The target is an IPExxxVDY family protein from Flavobacteriia.

Target sequence: MGIKTLLIEESEFIDFQLYGIATAFSDSPQFIYNVNLSFHTRFERIKDLDVLIEHQMAYYPIYEWEDSSTQIYYHIVKNSAYTLDAVQSLSNLSSLFDVTPTLIPQFKEYNYFLRISQEDHNEIPLQENSFIQKITPLEVAKIKSISRLIF

Starting minibinder: MSDEEYELAMEYIELIRKMRRRSPRSSLIREEKILRKLEEQGRTEAAELFREFIENGGRFRFRRQ

Co-folded model of the target and the binder:
């Protein structure tokens, strides 16, 4: 029997702030390019966020920026997967019938999430403008799939 | 080393291995936070094992016993 100890609670690692972002830019490279230009950030693509959903691996683009002046890490994660691992390799028809799984199903209205590595930091590096229609703080304690954002 | 401290350190190590796969640089912040917590709790044996994991760059070899 593999006894799972409870010495560490997963909630210990839910130590970040989260914001939902609504934008017309569904293309994440274009969105991030404009974010970096407008807000003088340096978000860079890192290894995709891999999540097992309904027997298939889904991959979500994720971008990271460390603000060297504060040493706070920021992540922007796309809410839509771009590739289903096993299904796409097995059949041409799989991609025609796929509804790409949403990373955070409770918040389908947001294209992206901004995760901030420090709970007490009240400033965010983005604001609503000509291409960001909405930025809304999210209550991480109410998100059932929040473990997908522990990284 | 006590069994409890060994199991605690190994739980942290397994979680950090997952985080390092995605973002090695941002993982360092959580690694230091974990180390500080273990030291503050007086869990010297767990802290030493976890520090060895950090310093070995993930090439940690199990040395129990």

Every structure here is modelled, and every binding outcome is a prediction drawn from the model rather than a measurement.

## Design 1: K33E

Lys33, on the binder's second helix, forms a salt bridge with target Asp15. Introduce K33E and what you get is a steep decline in predicted binding. The model can no longer place the binder reliably, plausibly because a carboxylate now faces another carboxylate. The starting sequence remains the working design.

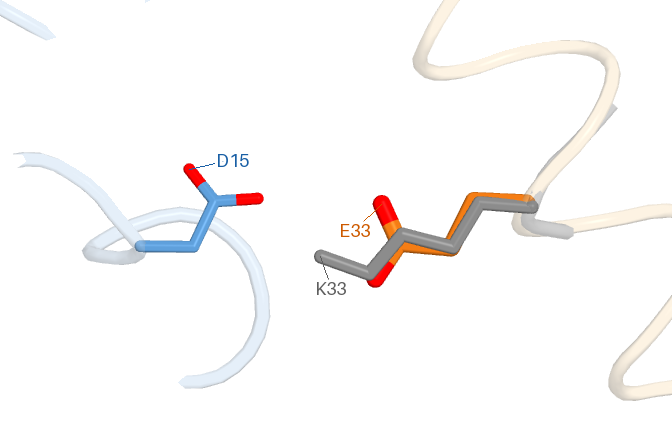
K33E overlaid on the earlier pose beside target Asp15, with the old side chain gray, the new one orange and target residues blue. Throughout, dashed lines are the polar contacts of just the one model drawn; some don't hold up in repeat predictions, and the text doesn't count them.

## Design 2: S23L/R30Y

Binder Ser23, in the loop between the first two helices, hydrogen-bonds to target Glu64. Binder Arg30 lies against target Phe13, pairs with Asp15 and hydrogen-bonds to the backbones of Phe13 and Phe151. On evaluation, S23L/R30Y is predicted to hurt binding. No dependable pose emerges, and lost polar contacts at either site could be responsible.

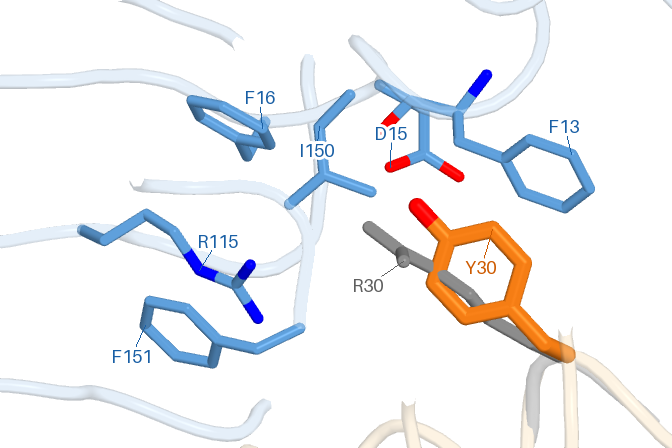
R30Y overlaid on the earlier pose, near target Phe13, Asp15, Arg115 and Phe151.

## Design 3: L8I/R22Q/K33R

On the binder's first helix, Leu8 rests on target Leu7 and Ile8, while Arg22 lies across target Leu49 and Phe151 and pairs with Asp50. Binder Lys33 pairs with target Asp15. For the L8I/R22Q/K33R variant, the modelled interface binds worse. Its placement is uncertain, and the three effects cannot be separated.

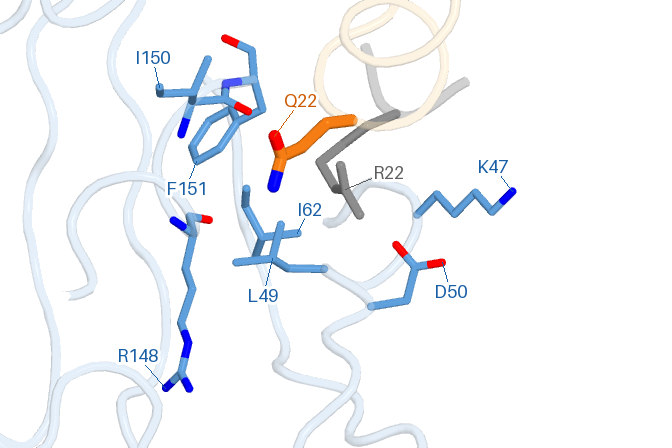
R22Q overlaid on the earlier pose, near target Leu49, Asp50 and Phe151.

## Design 4: R22E/R25P

Binder Arg22 bridges to target Asp50, and Arg25, in the binder's loop, leans on target Tyr73. Once R22E/R25P is made, binding is expected to fall far below that of the working design. No clear docking results. Glutamate may repel Asp50, and proline may distort the loop.

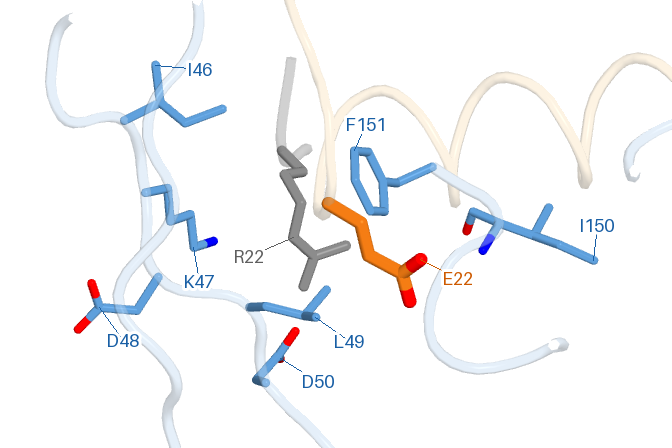
R22E overlaid on the earlier pose, near target Asp48, Leu49, Asp50 and Phe151.

## Design 5: M19A/R30K

Binder Met19, on helix 1, touches target Phe13 and Phe151, the same residues whose backbones binder Arg30 engages. With M19A/R30K, the binder's predicted hold loosens. The pose is unreliable, but alanine removes hydrophobic surface and lysine offers fewer hydrogen-bond donors than arginine, so either could contribute.

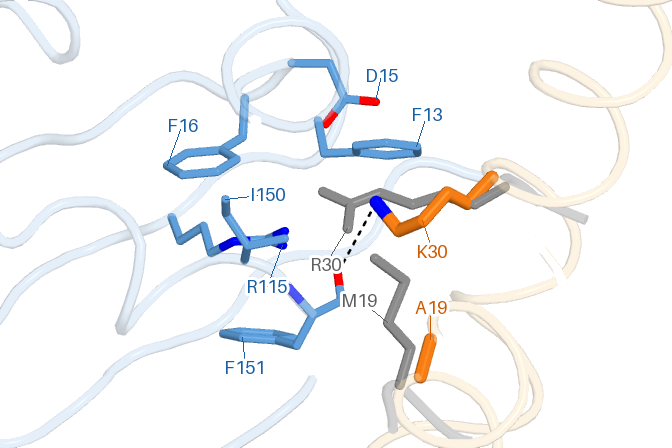
M19A and R30K with target Phe13, Asp15, Ile150 and Phe151.

## Design 6: Y12F/R22K/R30L

Binder Tyr12, on helix 1, sits against target Ile8, Glu12 and Phe13 and hydrogen-bonds to that glutamate. Binder Arg22 and Arg30 pair with target Asp50 and Asp15, respectively. The computed verdict on Y12F/R22K/R30L is a large loss. There is no trustworthy pose to inspect, though removing the tyrosine hydroxyl and the charge at position 30 may both be costly.

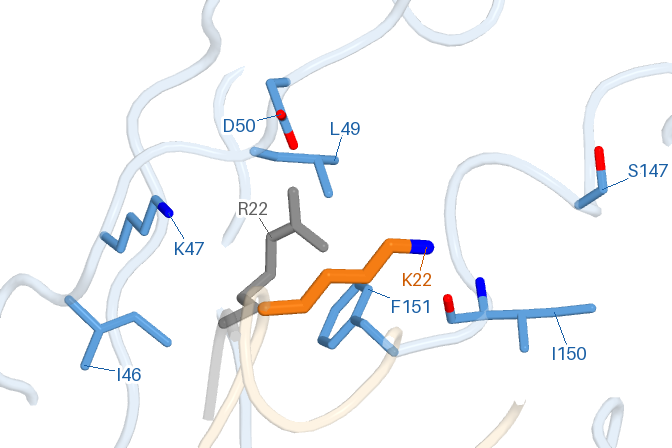
R22K overlaid on the earlier pose, near target Leu49, Asp50 and Phe151.

## Design 7: E11A/L15Q

On helix 1, binder Glu11 contacts target Leu7 and Ile8 and hydrogen-bonds to the Ile8 backbone, while binder Leu15 touches target Ile8 and Phe13. Introduce E11A/L15Q and you get an improvement in predicted binding. Ala11 keeps the packing without the hydrogen bond, and Gln15 touches only Phe13. These sparser contacts do not explain the gain, although taking a charge away from a hydrophobic patch might help. Both mutations enter the working design.

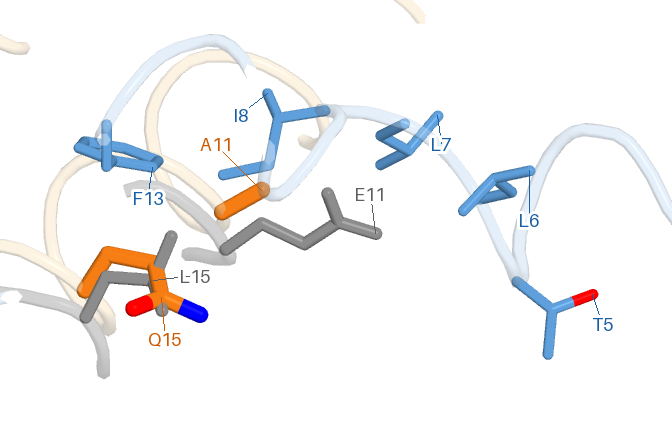
E11A and L15Q with target Leu7, Ile8 and Phe13.

## Design 8: R22Q

In the working design, binder Arg22 hydrogen-bonds to the backbone of target Asp48, besides contacting Leu49, Asp50 and Phe151. Evaluated alone, R22Q hurts predicted binding. The binder adopts a different pose, with the Gln22 backbone hydrogen-bonded to that of target Leu52. The arginine's contacts seem to help fix the orientation in this background, and Arg22 stays.

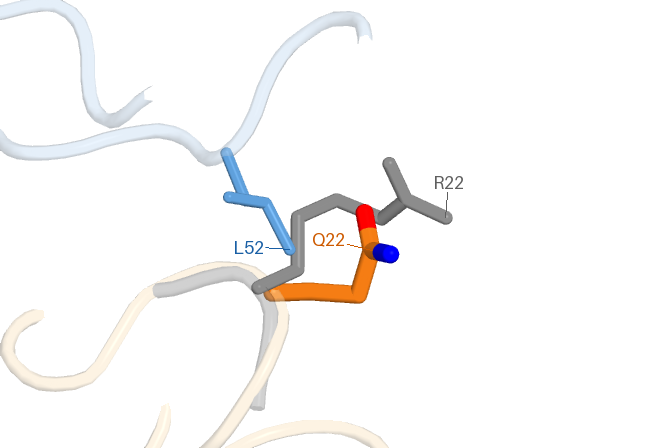
R22Q beside target Leu52, with the old binder overlaid on the new pose.

## Design 9: I29K

Binder Ile29, on helix 2, rests against target Tyr73. For the I29K variant, the interface is predicted to bind better. Lys29 hydrogen-bonds to target Gln118, and binder Met19 picks up target Ile150. Meanwhile binder Arg30 loses its bond to the target Phe13 backbone, and binder Lys33 its bridge to Asp15. A long polar side chain apparently suits this edge, and that bridge looks dispensable, which points to repulsion as the trouble with K33E. I29K is carried forward.

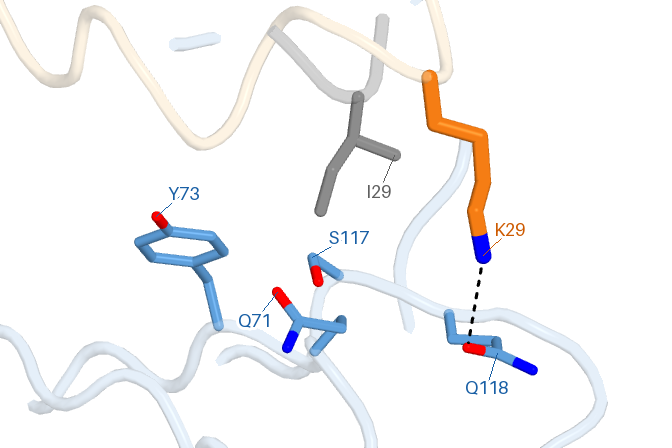
I29K with target Gln71, Tyr73, Ser117 and Gln118.

## Design 10: A11Y

Binder Ala11 now touches only target Ile8. Once A11Y is in place, binding is expected to drop sharply relative to the working design. Tyr11 reaches target Ile8 and Phe13, but the pose shifts, and binder Leu8, Tyr12 and Met19 come away from target Leu7, Ile8 and Ile150, respectively. The ring is probably too bulky to fit without displacing the helix.

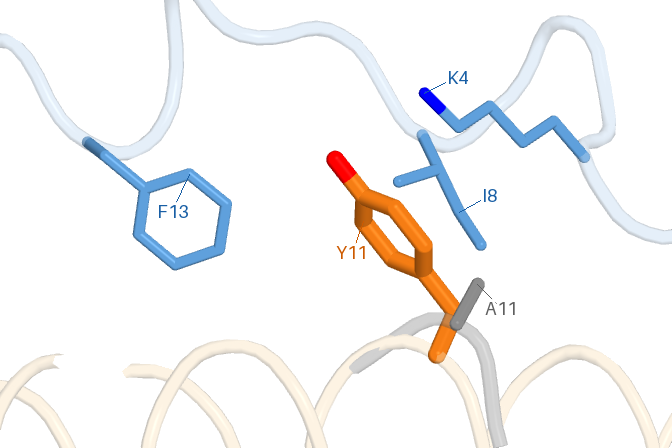
A11Y with target Lys4, Ile8 and Phe13.

## Design 11: E14D

Binder Glu14, on helix 1, makes no consistent contact with the target. With E14D, the modelled hold is essentially unchanged. Asp14 finds no lasting partner either, and the charge is conserved, so the target likely sees little difference. The working design keeps Glu14.

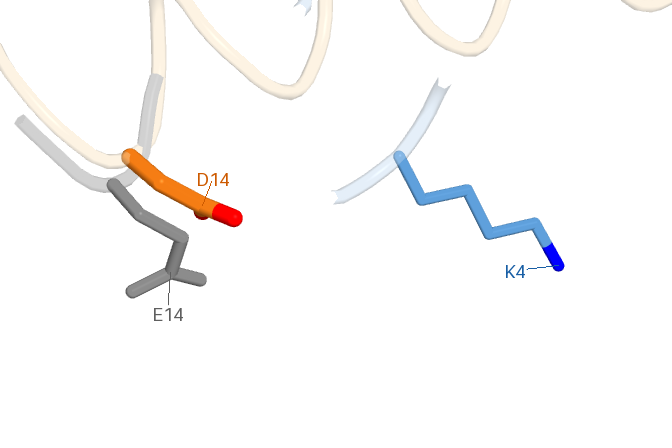
E14D with target Lys4.

## Design 12: R21T/S23E/S26Q

Binder Arg21 sits near the like charge of target Lys47, binder Ser23 bonds to target Glu64, and Ser26, on the binder's second helix, touches target Tyr73. The predicted verdict on R21T/S23E/S26Q is a heavy loss. Gln26 retains Tyr73, but Thr21 and Glu23 only graze Lys47. Binder Lys33 regains target Asp15, while Met19 loses target Ile150 and Arg22 its bonds to the target backbone at Lys47 and Asp48. Repulsion between Glu23 and target Glu64 is one plausible cause.

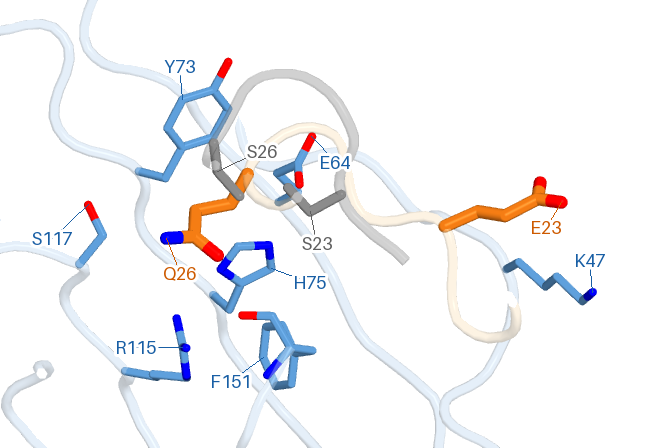
S23E and S26Q with target Lys47, Glu64 and Tyr73.

## Design 13: R22A/S23E

Binder Arg22 engages the target from Lys47 to Asp50, along with Phe151, and its neighbour Ser23 bonds to target Glu64. Introduce R22A/S23E and the result is a severe decline in computed binding. The model settles on no convincing arrangement. Alanine cannot span the arginine's contacts, and glutamate presumably again meets an acidic partner.

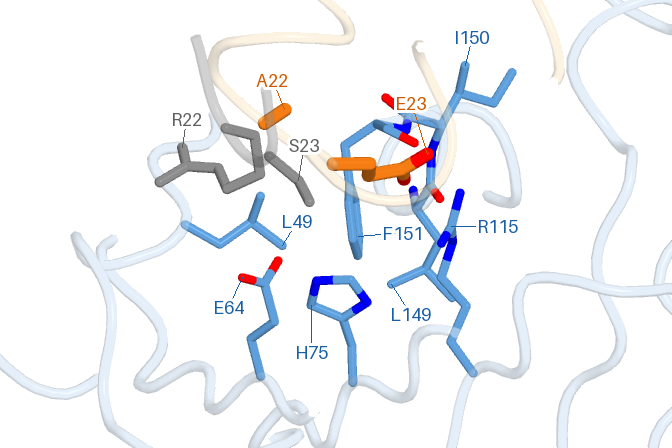
R22A and S23E overlaid on the earlier pose, near target Leu49, Glu64 and Phe151.

## Design 14: I16H/R30K

Binder Ile16, on helix 1, just brushes target Phe13, while binder Arg30 contacts that residue, Asp15 and the Phe151 backbone. When evaluated, I16H/R30K badly hurts predicted binding. His16 settles against Phe13 and binder Lys29 gains a bond to target Gln71, but of its three partners position 30 keeps only Asp15. Binder Met19 loses target Phe13 and Ile150, and binder Arg22 its bond to target Lys47. Histidine may be crowding out the methionine, though its effect is not isolated.

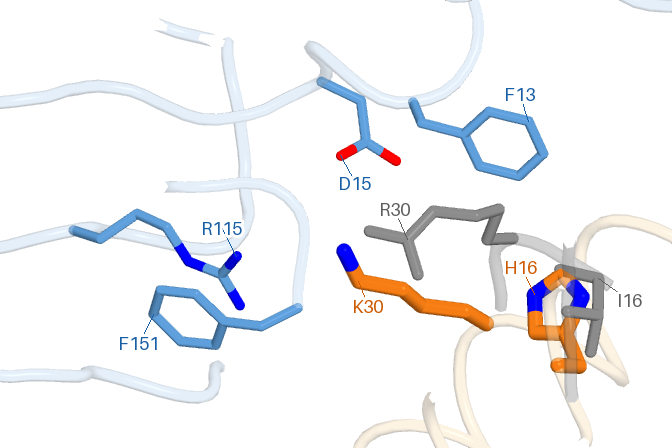
I16H and R30K with target Phe13, Asp15, Arg115 and Phe151.

## Design 15: M19A/R30K

This pair returns in a background where binder Met19 covers target Phe13, Ile150 and Phe151, and binder Arg30 also leans on Phe13. For the M19A/R30K variant, the modelled interface again binds worse. Ala19 touches only Phe151, and Lys30 keeps its polar contacts but leaves Phe13. Binder Lys29 loses target Gln118, while binder Leu8 and Arg21 gain target Ile8 and Asp50, respectively. Uncovering the hydrophobic patch probably outweighs those additions.

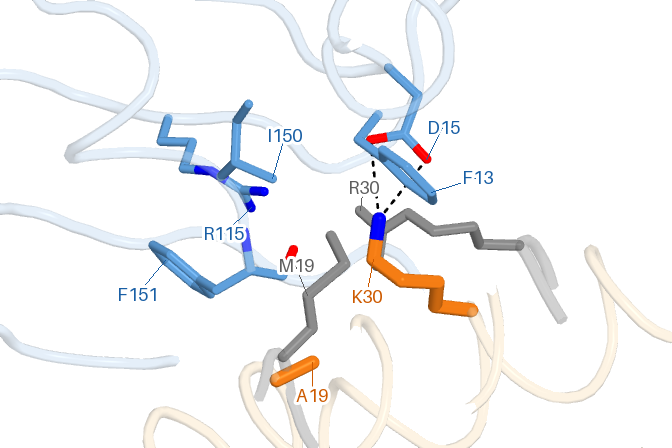
M19A and R30K with target Phe13, Asp15, Ile150 and Phe151.

## Design 16: A11Q/R22Q/R30K

Binder Ala11 touches target Ile8, binder Arg22 spans target Lys47 to Asp50, and binder Arg30 links target Phe13, Asp15 and Phe151. Once A11Q/R22Q/R30K is made, binding is expected to increase relative to the working design.

Gln11 lies along target Leu6, Leu7 and Ile8 and hydrogen-bonds to the backbones of Thr5, Leu7 and Ile8, and binder Glu7 now touches target Leu7. Gln22 gives up target Asp48 and Asp50 but keeps the Lys47 backbone bond and the packing against Leu49 and Phe151. Lys30 holds target Phe13 and Asp15 and bonds to the Glu12 backbone.

An amide both donates and accepts hydrogen bonds, which suits an exposed backbone. That makes Gln11 a tempting explanation, but no variant isolates it. All three mutations join the working design.

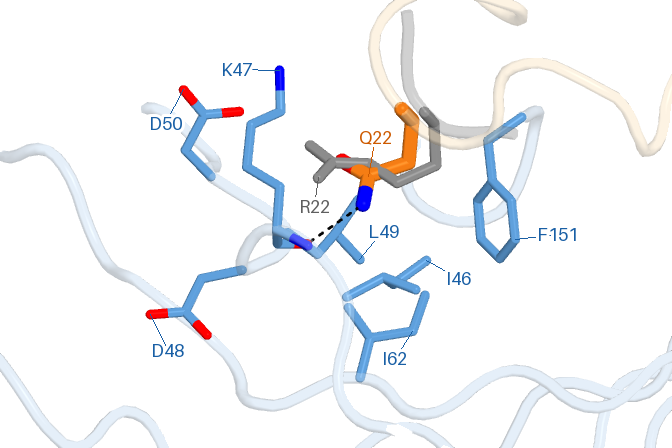
R22Q with target Lys47, Leu49, Asp50 and Phe151.

## Design 17: Q11V/R25S

Binder Gln11 engages the target from Thr5 to Ile8, and binder Arg25 rests on target Tyr73. With Q11V/R25S, the predicted hold loosens drastically. The binder's position becomes uncertain. Valine has no side-chain hydrogen bonds to offer and serine gives the tyrosine little surface, so both may contribute.

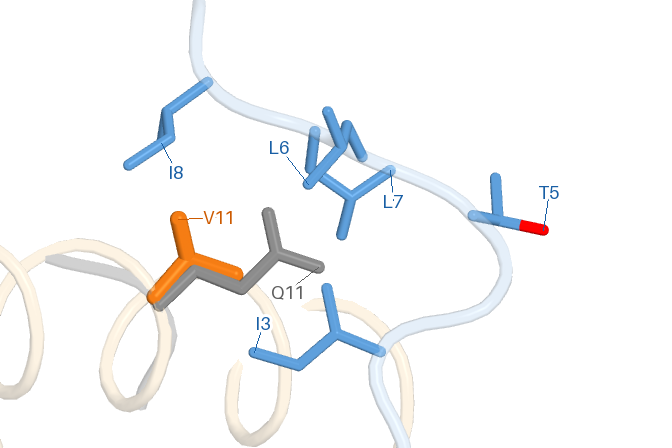
Q11V overlaid on the earlier pose, near target Thr5, Leu6, Leu7 and Ile8.

## Design 18: S23A/K37I

Binder Ser23 bonds to target Glu64, and Lys37, on the binder's second helix, pairs with target Glu12. The computed verdict on S23A/K37I is a major loss. No reliable complex emerges. Each mutation removes the partner of a target carboxylate, suggesting that at least one of those pairings matters.

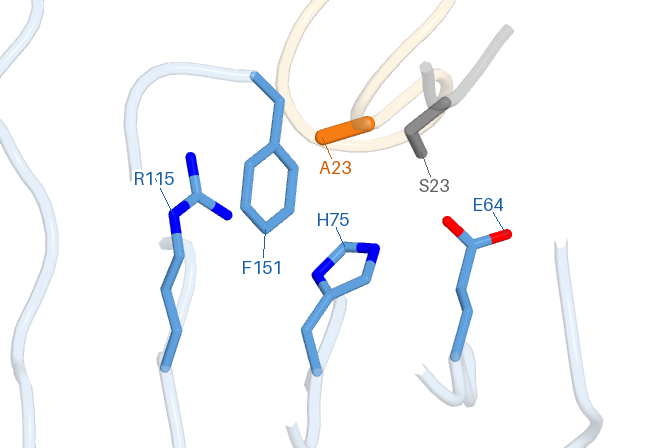
S23A overlaid on the earlier pose, near target Glu64, His75, Arg115 and Phe151.

## Design 19: Q11A/S26L

Binder Gln11 bonds to the target's N-terminal backbone, and binder Ser26 touches target Tyr73. Introduce Q11A/S26L and you get a decline in predicted binding. Ala11 retains only target Ile8, and binder Met19 loses target Ile150. Leu26 contacts target Tyr73 and Ser117, and binder Lys29 adds target Gln71 and Tyr73, but these seem not to make up for the lost glutamine contacts.

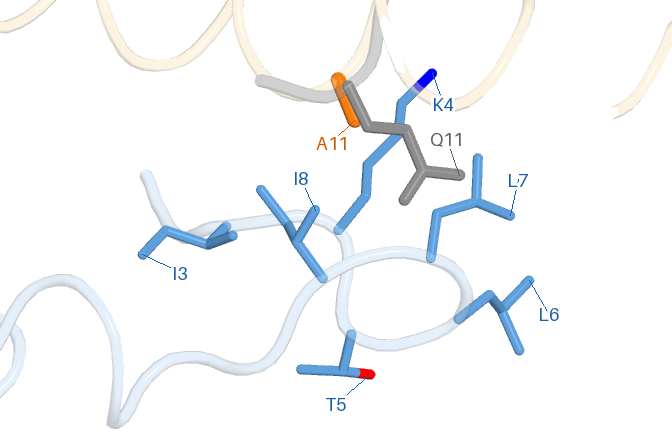
Q11A with target Thr5, Leu6, Leu7 and Ile8.

## What the predictions favor

Design 16 is the best overall. It differs from the start by E11Q/L15Q/R22Q/I29K/R30K and is predicted to bind far better, with a confidently modelled interface.

Final sequence: MSDEEYELAMQYIEQIRKMRRQSPRSSLKKEEKILRKLEEQGRTEAAELFREFIENGGRFRFRRQ

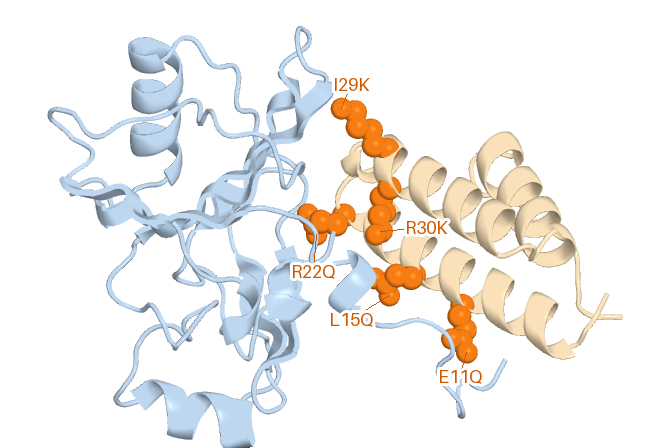
The final complex, with the target pale blue, the binder pale orange and side chains that differ from the start as orange spheres.

The predictions favor a binder that covers target Phe13, here with Tyr12, Gln15, Met19, Lys30 and Ile34. A long hydrophobic side chain at binder position 19 extends that cover to target Ile150 and Phe151. At binder position 11, the best design has a neutral amide that hydrogen-bonds to the target's N-terminal backbone.

Around this centre, the models favor polar partners: a small hydroxyl at binder position 23 for target Glu64, lysine at 29 for target Gln118, and positive charges at 30 and 37 for target Asp15 and Glu12. Binder position 22 suits a long polar side chain that lies over target Leu49 and Phe151 and reaches the Lys47 backbone. Glutamine there and lysine at 30 appear in an improved design only together with Gln11, so neither should be assumed to help alone.

The predictions argue against acidic residues at binder positions 22, 23 and 33, a bulky ring at 11, and changes that uncover target Phe13. Of these warnings, only those at 11 and 33 rest on single mutations, and the others are inferred from combinations.